Q: How does a binder grip a surface that offers small alanines, a few larger nonpolar side chains and an exposed strand edge, all fringed with acidic groups?

A: That is the problem at this site on a SnoaL-like domain-containing protein, here faced by an 83-residue minibinder. All structures and binding effects are computed, not measured.

Q: The target sequence is: MDDLTLPAAIAAFITATNAADSDQFVAQFTPDAVLDDWGTTYNGPTEIAKWNQTDNIGKQSHFELEDFTQDNAMTWTVQLNVTGNGFNGTSPFRMTIKDDLLVRVEILPD

The starting binder is: KKKRYKVLEMIDIKINGINIPLIFEPDYYYEDEDEDEDEDEDEYDYYLQIVAINKNGKPLSFVLEMKKSVAEKLIEEIKKELQ

Co-folded model of the target and the binder:
């Protein structure tokens, strides 16, 4: 029996997007966080907020959580079904936690 | 080998401006390529993870264990109330 549950910051990332709550979305990232969207990087909360406005919440993205794995002590890969006015499809999001917040989010092709 | 946790359901609720996701996730996991997908999942417990998201940035979670059949009934009742 394994008591592992999804890190709260990852759940917050998902629900903030689904609720279109941009302030709560950005709040889940550390000051030194990086978001990597298919090789394009956004460094720090200001750039991540811009990505959110243009490519995520600004595209009315909605996430359906399918499953997750823990890759190592700090990193989870989460399978999200994405719908909205931008990307549509299932994509792995590799997310790294530091101090109970997101320090890295990698949106990967699958 | 990675432990895969197949989520039963995630329900997003908002109370007085506070986002409270409810995540129903299994108390078991699959290992890729080695798992028998025909197992009767009704025999395992599930977790209800309740996540409190606040303005200070750090979310907190609370976890309740329940049987899959209880989780499924709770999901249906919550969805009825949200309509």
């Amino acid at each position: 029996m394994d008591d592992l549950t999804l890190p709260a910051a990852i759940a917050a990332f998902i629900t903030a997007t689904n609720a279109a709550d941009s302030d709560q979305f950005v709040a889940q990232f550390t000051p030194d966080a990086v978001l990597d969207d298919w090789g394009t990087t956004y460094n720090g909360p200001t750039e991540i907020a811009k990505w959110n406005q243009t490519d995520n919440i600004g595209k009315q993205s909605h996430f359906e959580l399918e499953d997750f794995t823990q890759d190592n002590a700090m990193t989870w890969t989460v399978q999200l079904n994405v719908t909205g006015n931008g990307f549509n499809g299932t994509s792995p999001f590799r997310m790294t936690i530091k101090d109970d917040l997101l320090v890295r989010v990698e949106i990967l092709p699958d | 080998k990675k432990k895969r946790y197949k989520v039963l359901e995630m329900i997003d609720i908002k109370i007085n401006g506070i986002n409270i996701p409810l995540i129903f996730e299994p108390d078991y996991y699959y290992e890729d390529e080695d798992e028998d997908e025909d197992e009767d999942e009704d025999e395992y417990d599930y977790y209800l993870q309740i996540v409190a998201i606040n303005k200070n940035g750090k979310p907190l979670s609370f976890v309740l264990e329940m049987k899959k059949s209880v989780a499924e009934k709770l999901i249906e009742e919550i969805k009825k109330e949200l309509q």

The opening step puts glutamate in place of Asp27, in a binder loop. What happens?

A: It is predicted to be very harmful. Asp27 lies near the like charge of target Asp3, and with glutamate no reliable binding arrangement emerges. The charge stays and its reach grows, but that does not establish a cause.

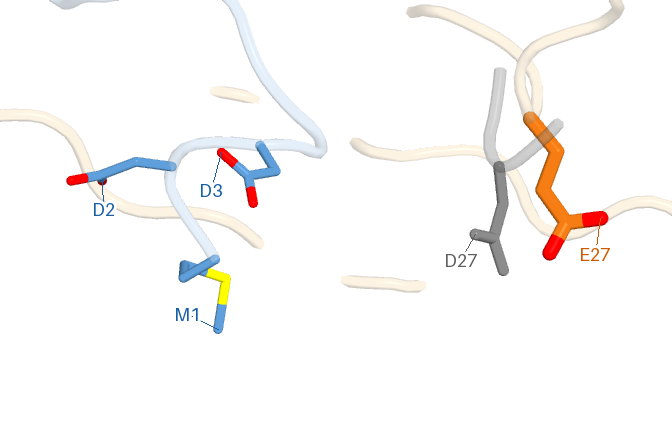
Glutamate in place of Asp27 near target Met1, Asp2 and Asp3, with the old side chain gray, the new one orange and target residues blue. Only one of the repeated predictions is pictured each time, with dashes for its possible hydrogen bonds; the text follows the consensus of the predictions, so the two can differ.

Q: And valine in place of Tyr5, in the binder's first strand?

A: This is predicted to be helpful, and it becomes the running best. Like tyrosine, valine rests against target Leu4 and Phe68 and makes a backbone hydrogen bond with Phe68. Binder Glu25 gains a hydrogen bond to the target's Leu6 backbone. A compact, strand-favoring side chain may fit more easily here.

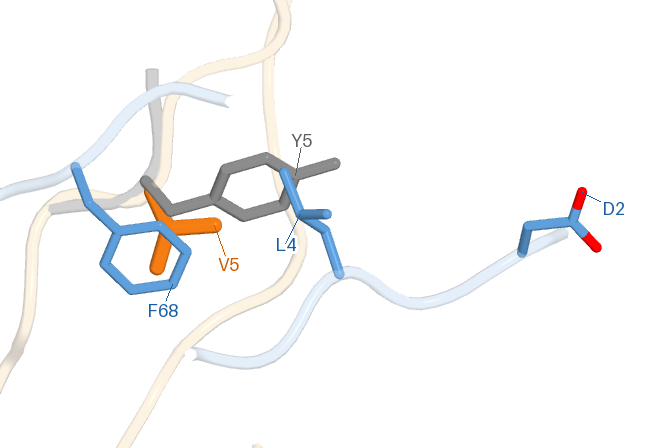
Valine in place of Tyr5, with target Asp2, Leu4 and Phe68.

Q: What about phenylalanine in place of Glu25, in the third strand?

A: The substitution is predicted to be harmless, with no real gain, and is not kept. The ring still meets target Thr5 but gives up the Phe68 contact and the bond to Leu6, so those appear dispensable.

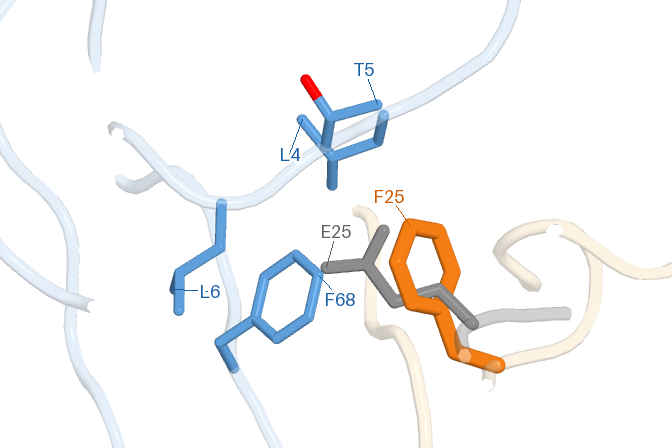
Phenylalanine in place of Glu25, with target Leu4, Thr5, Leu6 and Phe68.

Q: Aspartate in place of Ser61, in the fifth strand?

A: That is predicted to be severely harmful. Serine only grazes target Ala8, and the variant cannot be placed with confidence. A carboxylate beside this nonpolar patch may lose water without finding a partner.

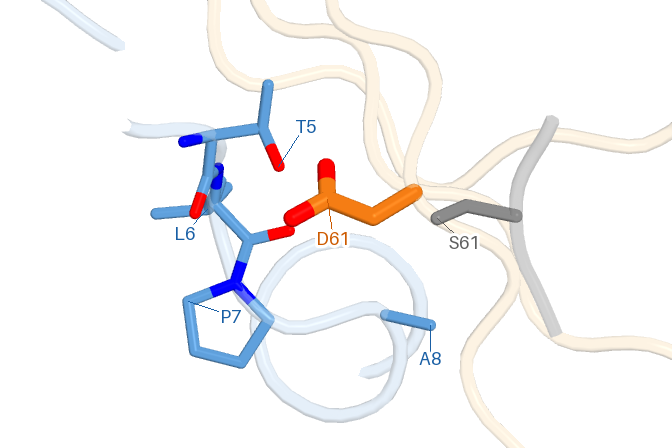
Aspartate in place of Ser61, overlaid on the earlier pose, with target Thr5, Leu6, Pro7 and Ala8.

Q: How about proline in place of Val5, leucine in place of Pro21, glutamate in place of Asp27 and leucine in place of Val63?

A: Together they are predicted to be very harmful. Leu21 adds target Ala11 to its Thr15 contact, Leu63 stays on Thr5, and Glu27 has no lasting partner. Pro5 loses Leu4 and Phe68, and binder Lys2 loses its salt bridge to target Asp71. Proline lacks the backbone NH used in strand pairing, making it a suspect, though it is not tested alone.

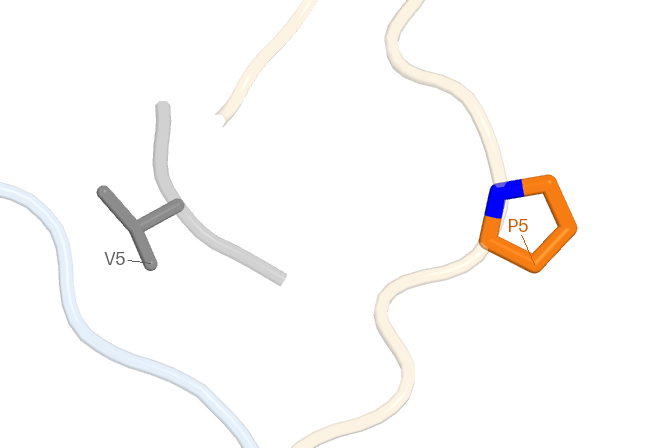
Proline in place of Val5, with the old binder overlaid on the new pose and no target residue near enough to draw.

Q: Take glutamine in place of Lys3, tyrosine in place of Val5, asparagine in place of Ile53 and tyrosine in place of Pro59, all in strands.

A: This set is predicted to be strongly harmful, leaving no dependable model of the complex. In the running best, Lys3 and Val5 pair with the target backbone at Gln70 and Phe68, Ile53 covers Ala12 and Gln24, and Pro59 covers Ala8 and Ala9. With both regions altered, blame cannot be assigned.

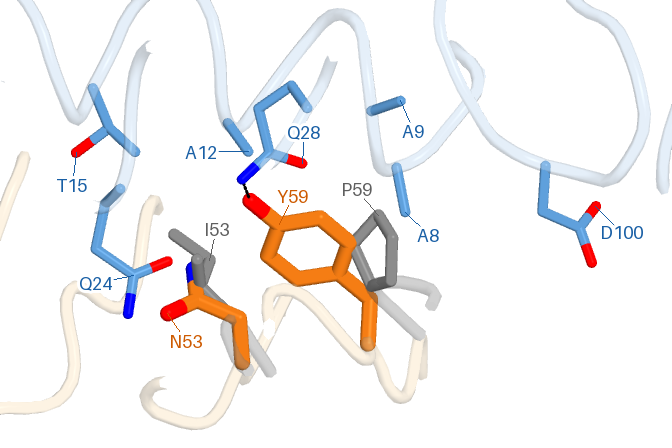
Tyrosine in place of Pro59 and asparagine in place of Ile53, with target Ala8, Ala9, Ala12, Thr15, Gln24, Gln28 and Asp100.

Q: What of alanine in place of Val5, tyrosine in place of second-strand Met10, arginine in place of Asp27 and leucine in place of helical Ala71?

A: The combination is predicted to be very harmful, despite a new salt bridge from Arg27 to target Asp3. Ala5 keeps valine's partners, Tyr10 keeps target Ile14 and Leu65, and Leu71 stays off the interface. Binder Glu25 loses target Thr5 and Leu6, and Arg4 no longer rests on Asp67. An attractive charge pair does not guarantee a better design.

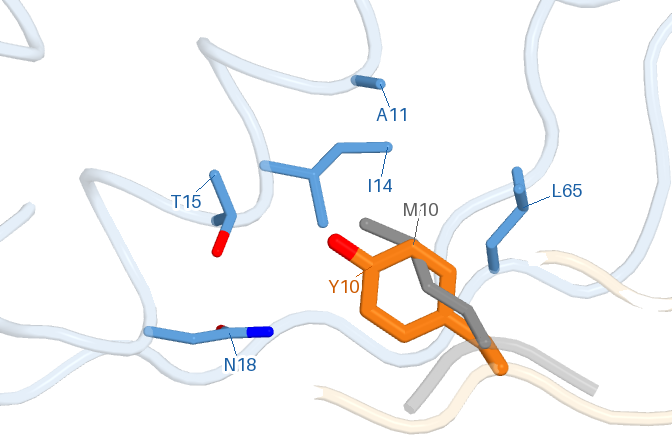
Tyrosine in place of Met10, with target Ala11, Ile14, Thr15, Asn18 and Leu65.

Q: And phenylalanine in place of Lys3, isoleucine in place of Met10, glutamine in place of fourth-strand Tyr47 and arginine in place of loop residue Lys55?

A: These are predicted to be severely harmful, and the binder's placement becomes uncertain. Beforehand, Lys3 bonds to the target's Gln70 backbone, Met10 lies on Ile14 and Leu65, Tyr47 meets Asp3, and Lys55 has no steady partner. Branched isoleucine may fit less readily than flexible methionine, but its effect is not isolated.

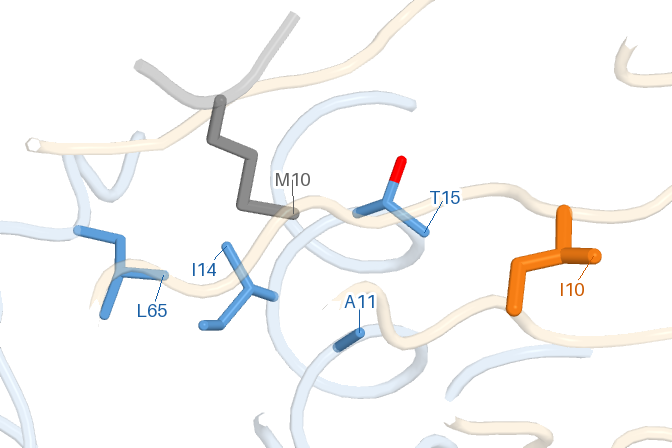
Isoleucine in place of Met10, overlaid on the earlier pose, with target Ala11, Ile14, Thr15 and Leu65.

Q: What follows from tyrosine in place of Met10, proline in place of loop residue Tyr28, threonine in place of fifth-strand Lys58 and serine in place of helical Glu77?

A: The group is predicted to be very harmful. Tyr10 adds a hydrogen bond to the target's Ala11 backbone, but Pro28 keeps Leu4 while losing Asp2, and Thr58 gives up a salt bridge to Asp100. Position 77 remains out of contact. Binder Glu65 also nears target Asp3, a possible repulsion.

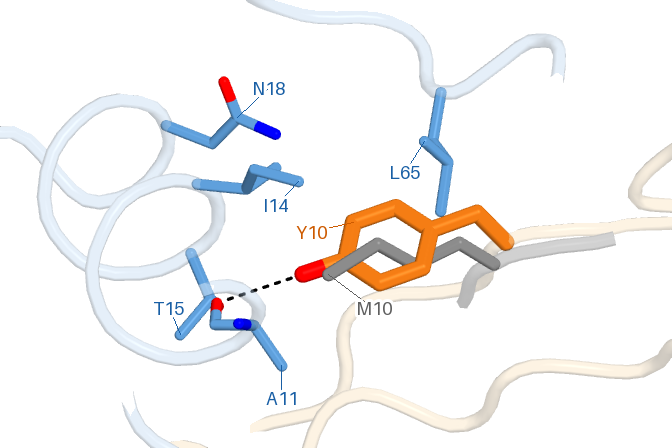
Tyrosine in place of Met10, beside target Ala11, Ile14, Thr15, Asn18 and Leu65.

Q: Threonine in place of Val5, on its own?

A: It is predicted to be strongly harmful. Threonine retains the backbone bond and packing with target Phe68 but loses Leu4. Its shape is nearly valine's, with a hydroxyl replacing a methyl, which suggests that this spot needs nonpolar surface close to the backbone.

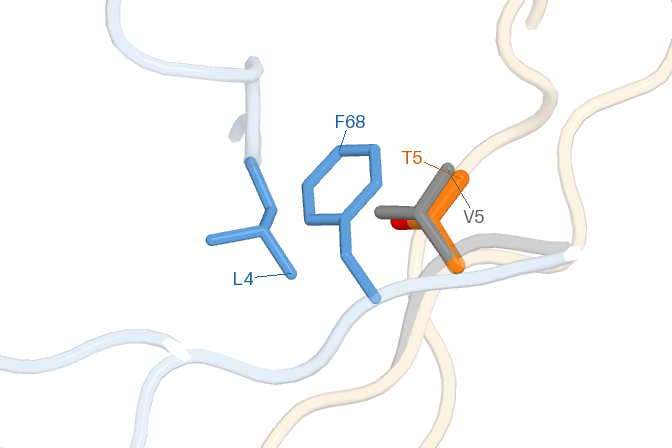
Threonine in place of Val5, with target Leu4 and Phe68.

Q: How about histidine in place of Lys3, isoleucine in place of Val5, aspartate in place of Glu25 and threonine in place of loop residue Glu31?

A: Jointly they are predicted to be very harmful, and no trustworthy pose results. Lys3 and Val5 belong to the paired strand, Glu25 reaches target Thr5, Leu6 and Phe68, and Glu31 only brushes Thr69. The contacts do not reveal which substitution matters.

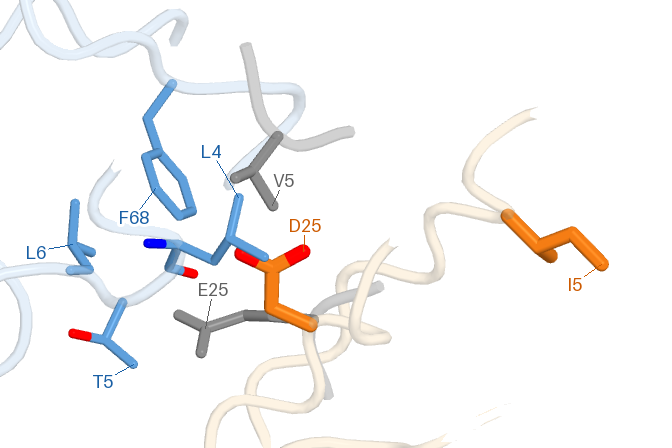
Aspartate in place of Glu25 and isoleucine in place of Val5, with target Leu4, Thr5, Leu6 and Phe68.

Q: And lysine in place of Pro59, in the fifth strand?

A: Lysine is predicted to be helpful, and joins Val5 in the running best. It keeps proline's contacts with target Ala8 and Ala9, then adds hydrogen bonds to Gln28 and the Asp100 backbone and a salt bridge to Asp100. Its hydrocarbon stem seems to suit the alanines while its charged tip reaches the polar rim. Elsewhere, binder Asp12 gains target Asn18 and Lys14 pairs with Asp21, while Glu25 loses its bond to Leu6.

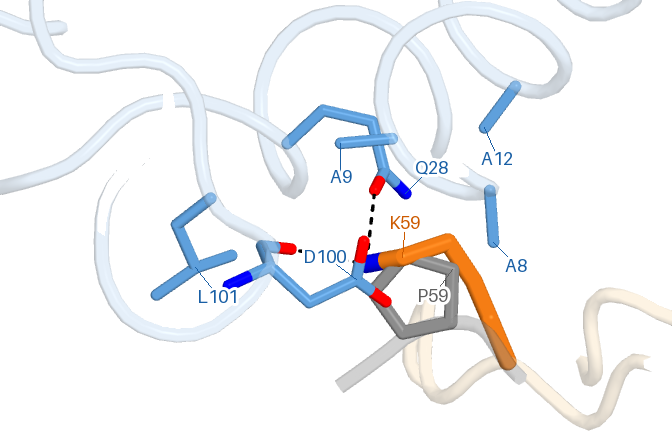
Lysine in place of Pro59, with target Ala8, Ala9, Ala12, Gln28, Asp100 and Leu101.

Q: What about glutamine in place of Lys3, by itself?

A: That is predicted to be harmful. Both side chains only skim target Phe68, Thr69 and Gln70, and lysine also grazes Leu4. Such faint contacts explain little, though positive charge may help near an acidic target.

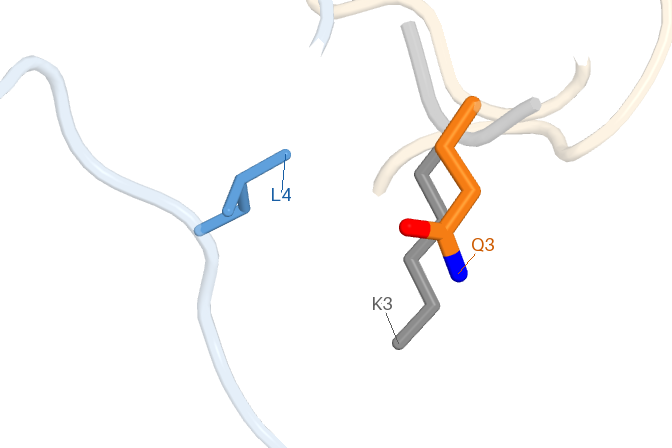
Glutamine in place of Lys3, with target Leu4.

Q: Asparagine in place of Lys6, further along that strand?

A: The change is predicted to be severely harmful, with no convincing pose. Lys6 makes only glancing contact with target Glu66 and Asp67. Asparagine removes a charge that complements them and is less suited to strands, and either could matter.

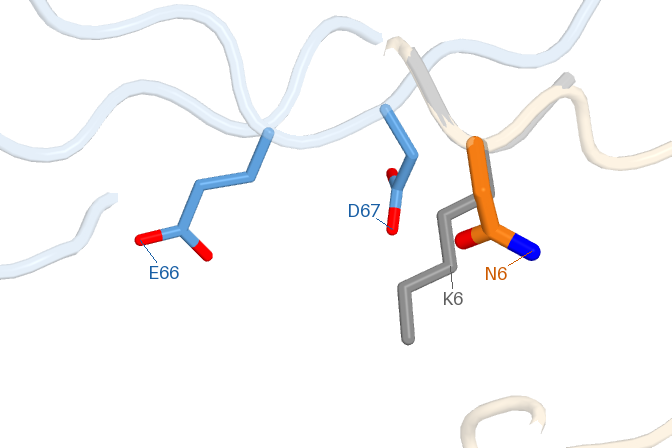
Asparagine in place of Lys6, with target Glu66 and Asp67.

Q: Threonine in place of Ile53, in the fourth strand?

A: This is predicted to be very harmful. The smaller, more polar side chain keeps target Gln24 but loses Ala12. Binder Asp12 also stops packing against target Thr15 and Asn18, and Lys14 loses Asp21. Isoleucine's nonpolar bulk probably helps seat the sheet on the helix.

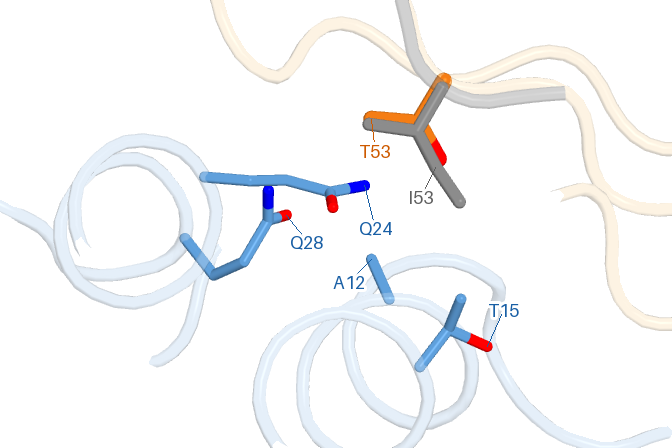
Threonine in place of Ile53, with target Ala12, Thr15, Gln24 and Gln28.

Q: What of lysine in place of first-strand Arg4, phenylalanine in place of Glu25, glutamate in place of Asp27 and threonine in place of Lys58?

A: The set is predicted to be helpful, and all four enter the running best. Lys4 keeps the salt bridge to target Asp67 but loses Thr69, and Phe25 keeps Thr5 but loses Phe68. Glu27 drops a faint contact with Asp3, and position 58 has no steady partner before or after. Binder Lys3 regains its backbone bond with target Gln70, while Lys2 packs against Asp71 and Gln49 against Leu6. No single substitution earns the credit. Glu27 is predicted to be very harmful alone in the starting binder, so context appears to matter.

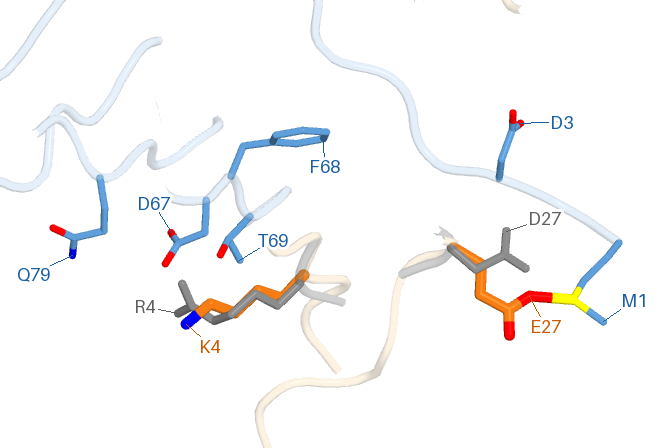
Lysine in place of Arg4 and glutamate in place of Asp27, with target Met1, Asp3, Asp67, Phe68, Thr69 and Gln79.

Q: Valine in place of Lys2, in the loop at the binder's N-terminus?

A: It is predicted to be harmless, changing little, so lysine stays. Valine holds target Thr69 but loses Asp71, while binder Lys4 picks up Thr69. The salt bridge to Asp71 therefore seems optional.

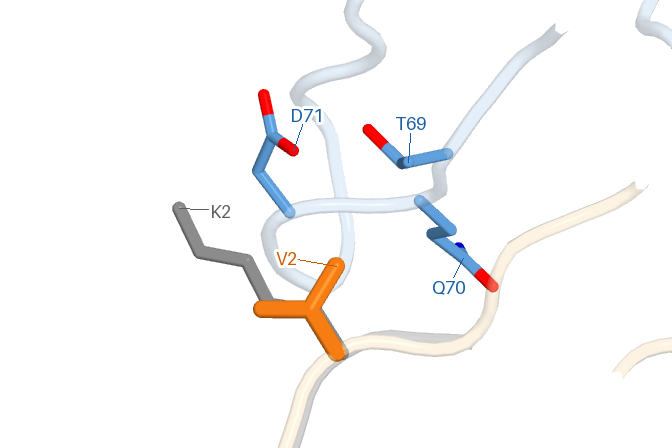
Valine in place of Lys2, with target Thr69, Gln70 and Asp71.

Q: And arginine in place of Lys4, proline in place of Val5, proline in place of Lys59 and isoleucine in place of helical Lys79?

A: Together these are predicted to be strongly harmful. Arg4 still pairs with target Asp67, and Ile79 stays clear of the interface. Pro5 loses Leu4 and the Phe68 backbone bond, Pro59 retains only Ala8, and binder Lys2 lets go of Thr69 and Asp71. Undoing two earlier gains is a plausible cause.

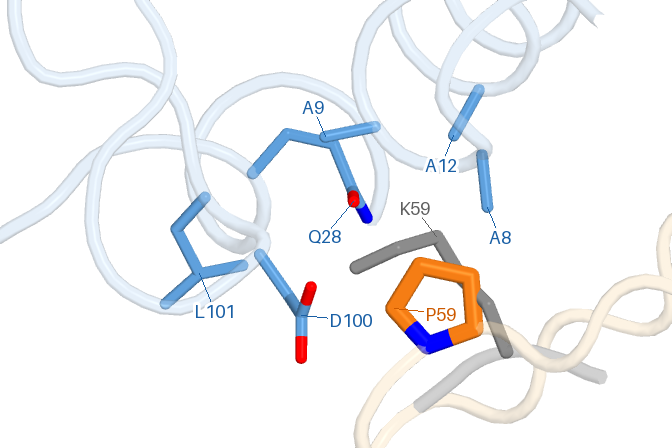
Proline in place of Lys59, with target Ala8, Ala9, Ala12, Gln28, Asp100 and Leu101.

Q: How about glutamine in place of Lys4, glutamate in place of second-strand Asp12, arginine in place of Lys59 and alanine in place of Val63?

A: This combination is predicted to be harmful. Gln4 forfeits the salt bridge to target Asp67, Glu12 bonds to Asn18 but no longer to Thr15, and Ala63 hardly reaches Thr5. Arg59 preserves lysine's polar bonds but stops packing on Ala9 and Gln28. Several modest losses may add up.

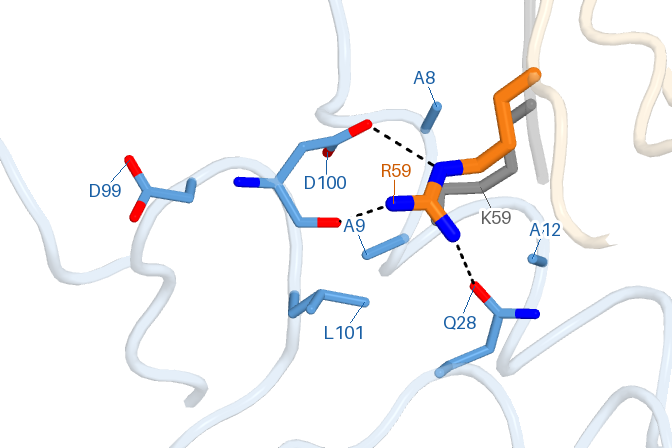
Arginine in place of Lys59, with target Ala8, Ala9, Ala12, Gln28, Asp99, Asp100 and Leu101.

Q: Which design comes out best overall?

A: The one carrying Lys4, Val5, Phe25, Glu27, Thr58 and Lys59. It is predicted to bind far better than the start, with a confidently modelled interface.

Its sequence is: KKKKVKVLEMIDIKINGINIPLIFFPEYYYEDEDEDEDEDEDEYDYYLQIVAINKNGTKLSFVLEMKKSVAEKLIEEIKKELQ

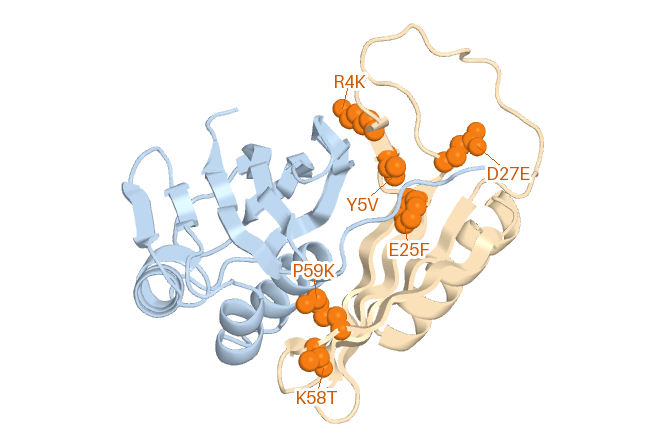
The whole final complex, with the target pale blue, the binder pale orange and side chains that differ from the start as orange spheres.

Q: So what does this target want from a binder?

A: The predictions favor a strand whose positions 3, 5 and 7 pair with the target backbone at Gln70, Phe68 and Glu66. Position 5 does best with compact, nonpolar valine against target Leu4 and Phe68. Lysines at binder positions 3 and 6 are favored along this acidic edge, and every running best has a positive residue at 4 facing target Asp67.

Over the target helix, the predictions favor isoleucine at 53 covering Ala12, and lysine at 59 spanning from Ala8 and Ala9 to Gln28 and Asp100. Binder Met10, Asp12 and Val51 also contact this helix, though none is varied alone. Positions 2 and 25 tolerate nonpolar replacements.

The predictions disfavor threonine at 5 or 53, aspartate at 61 and neutral amides at 3 or 6. Proline at 5, seen only in combinations, also looks best avoided.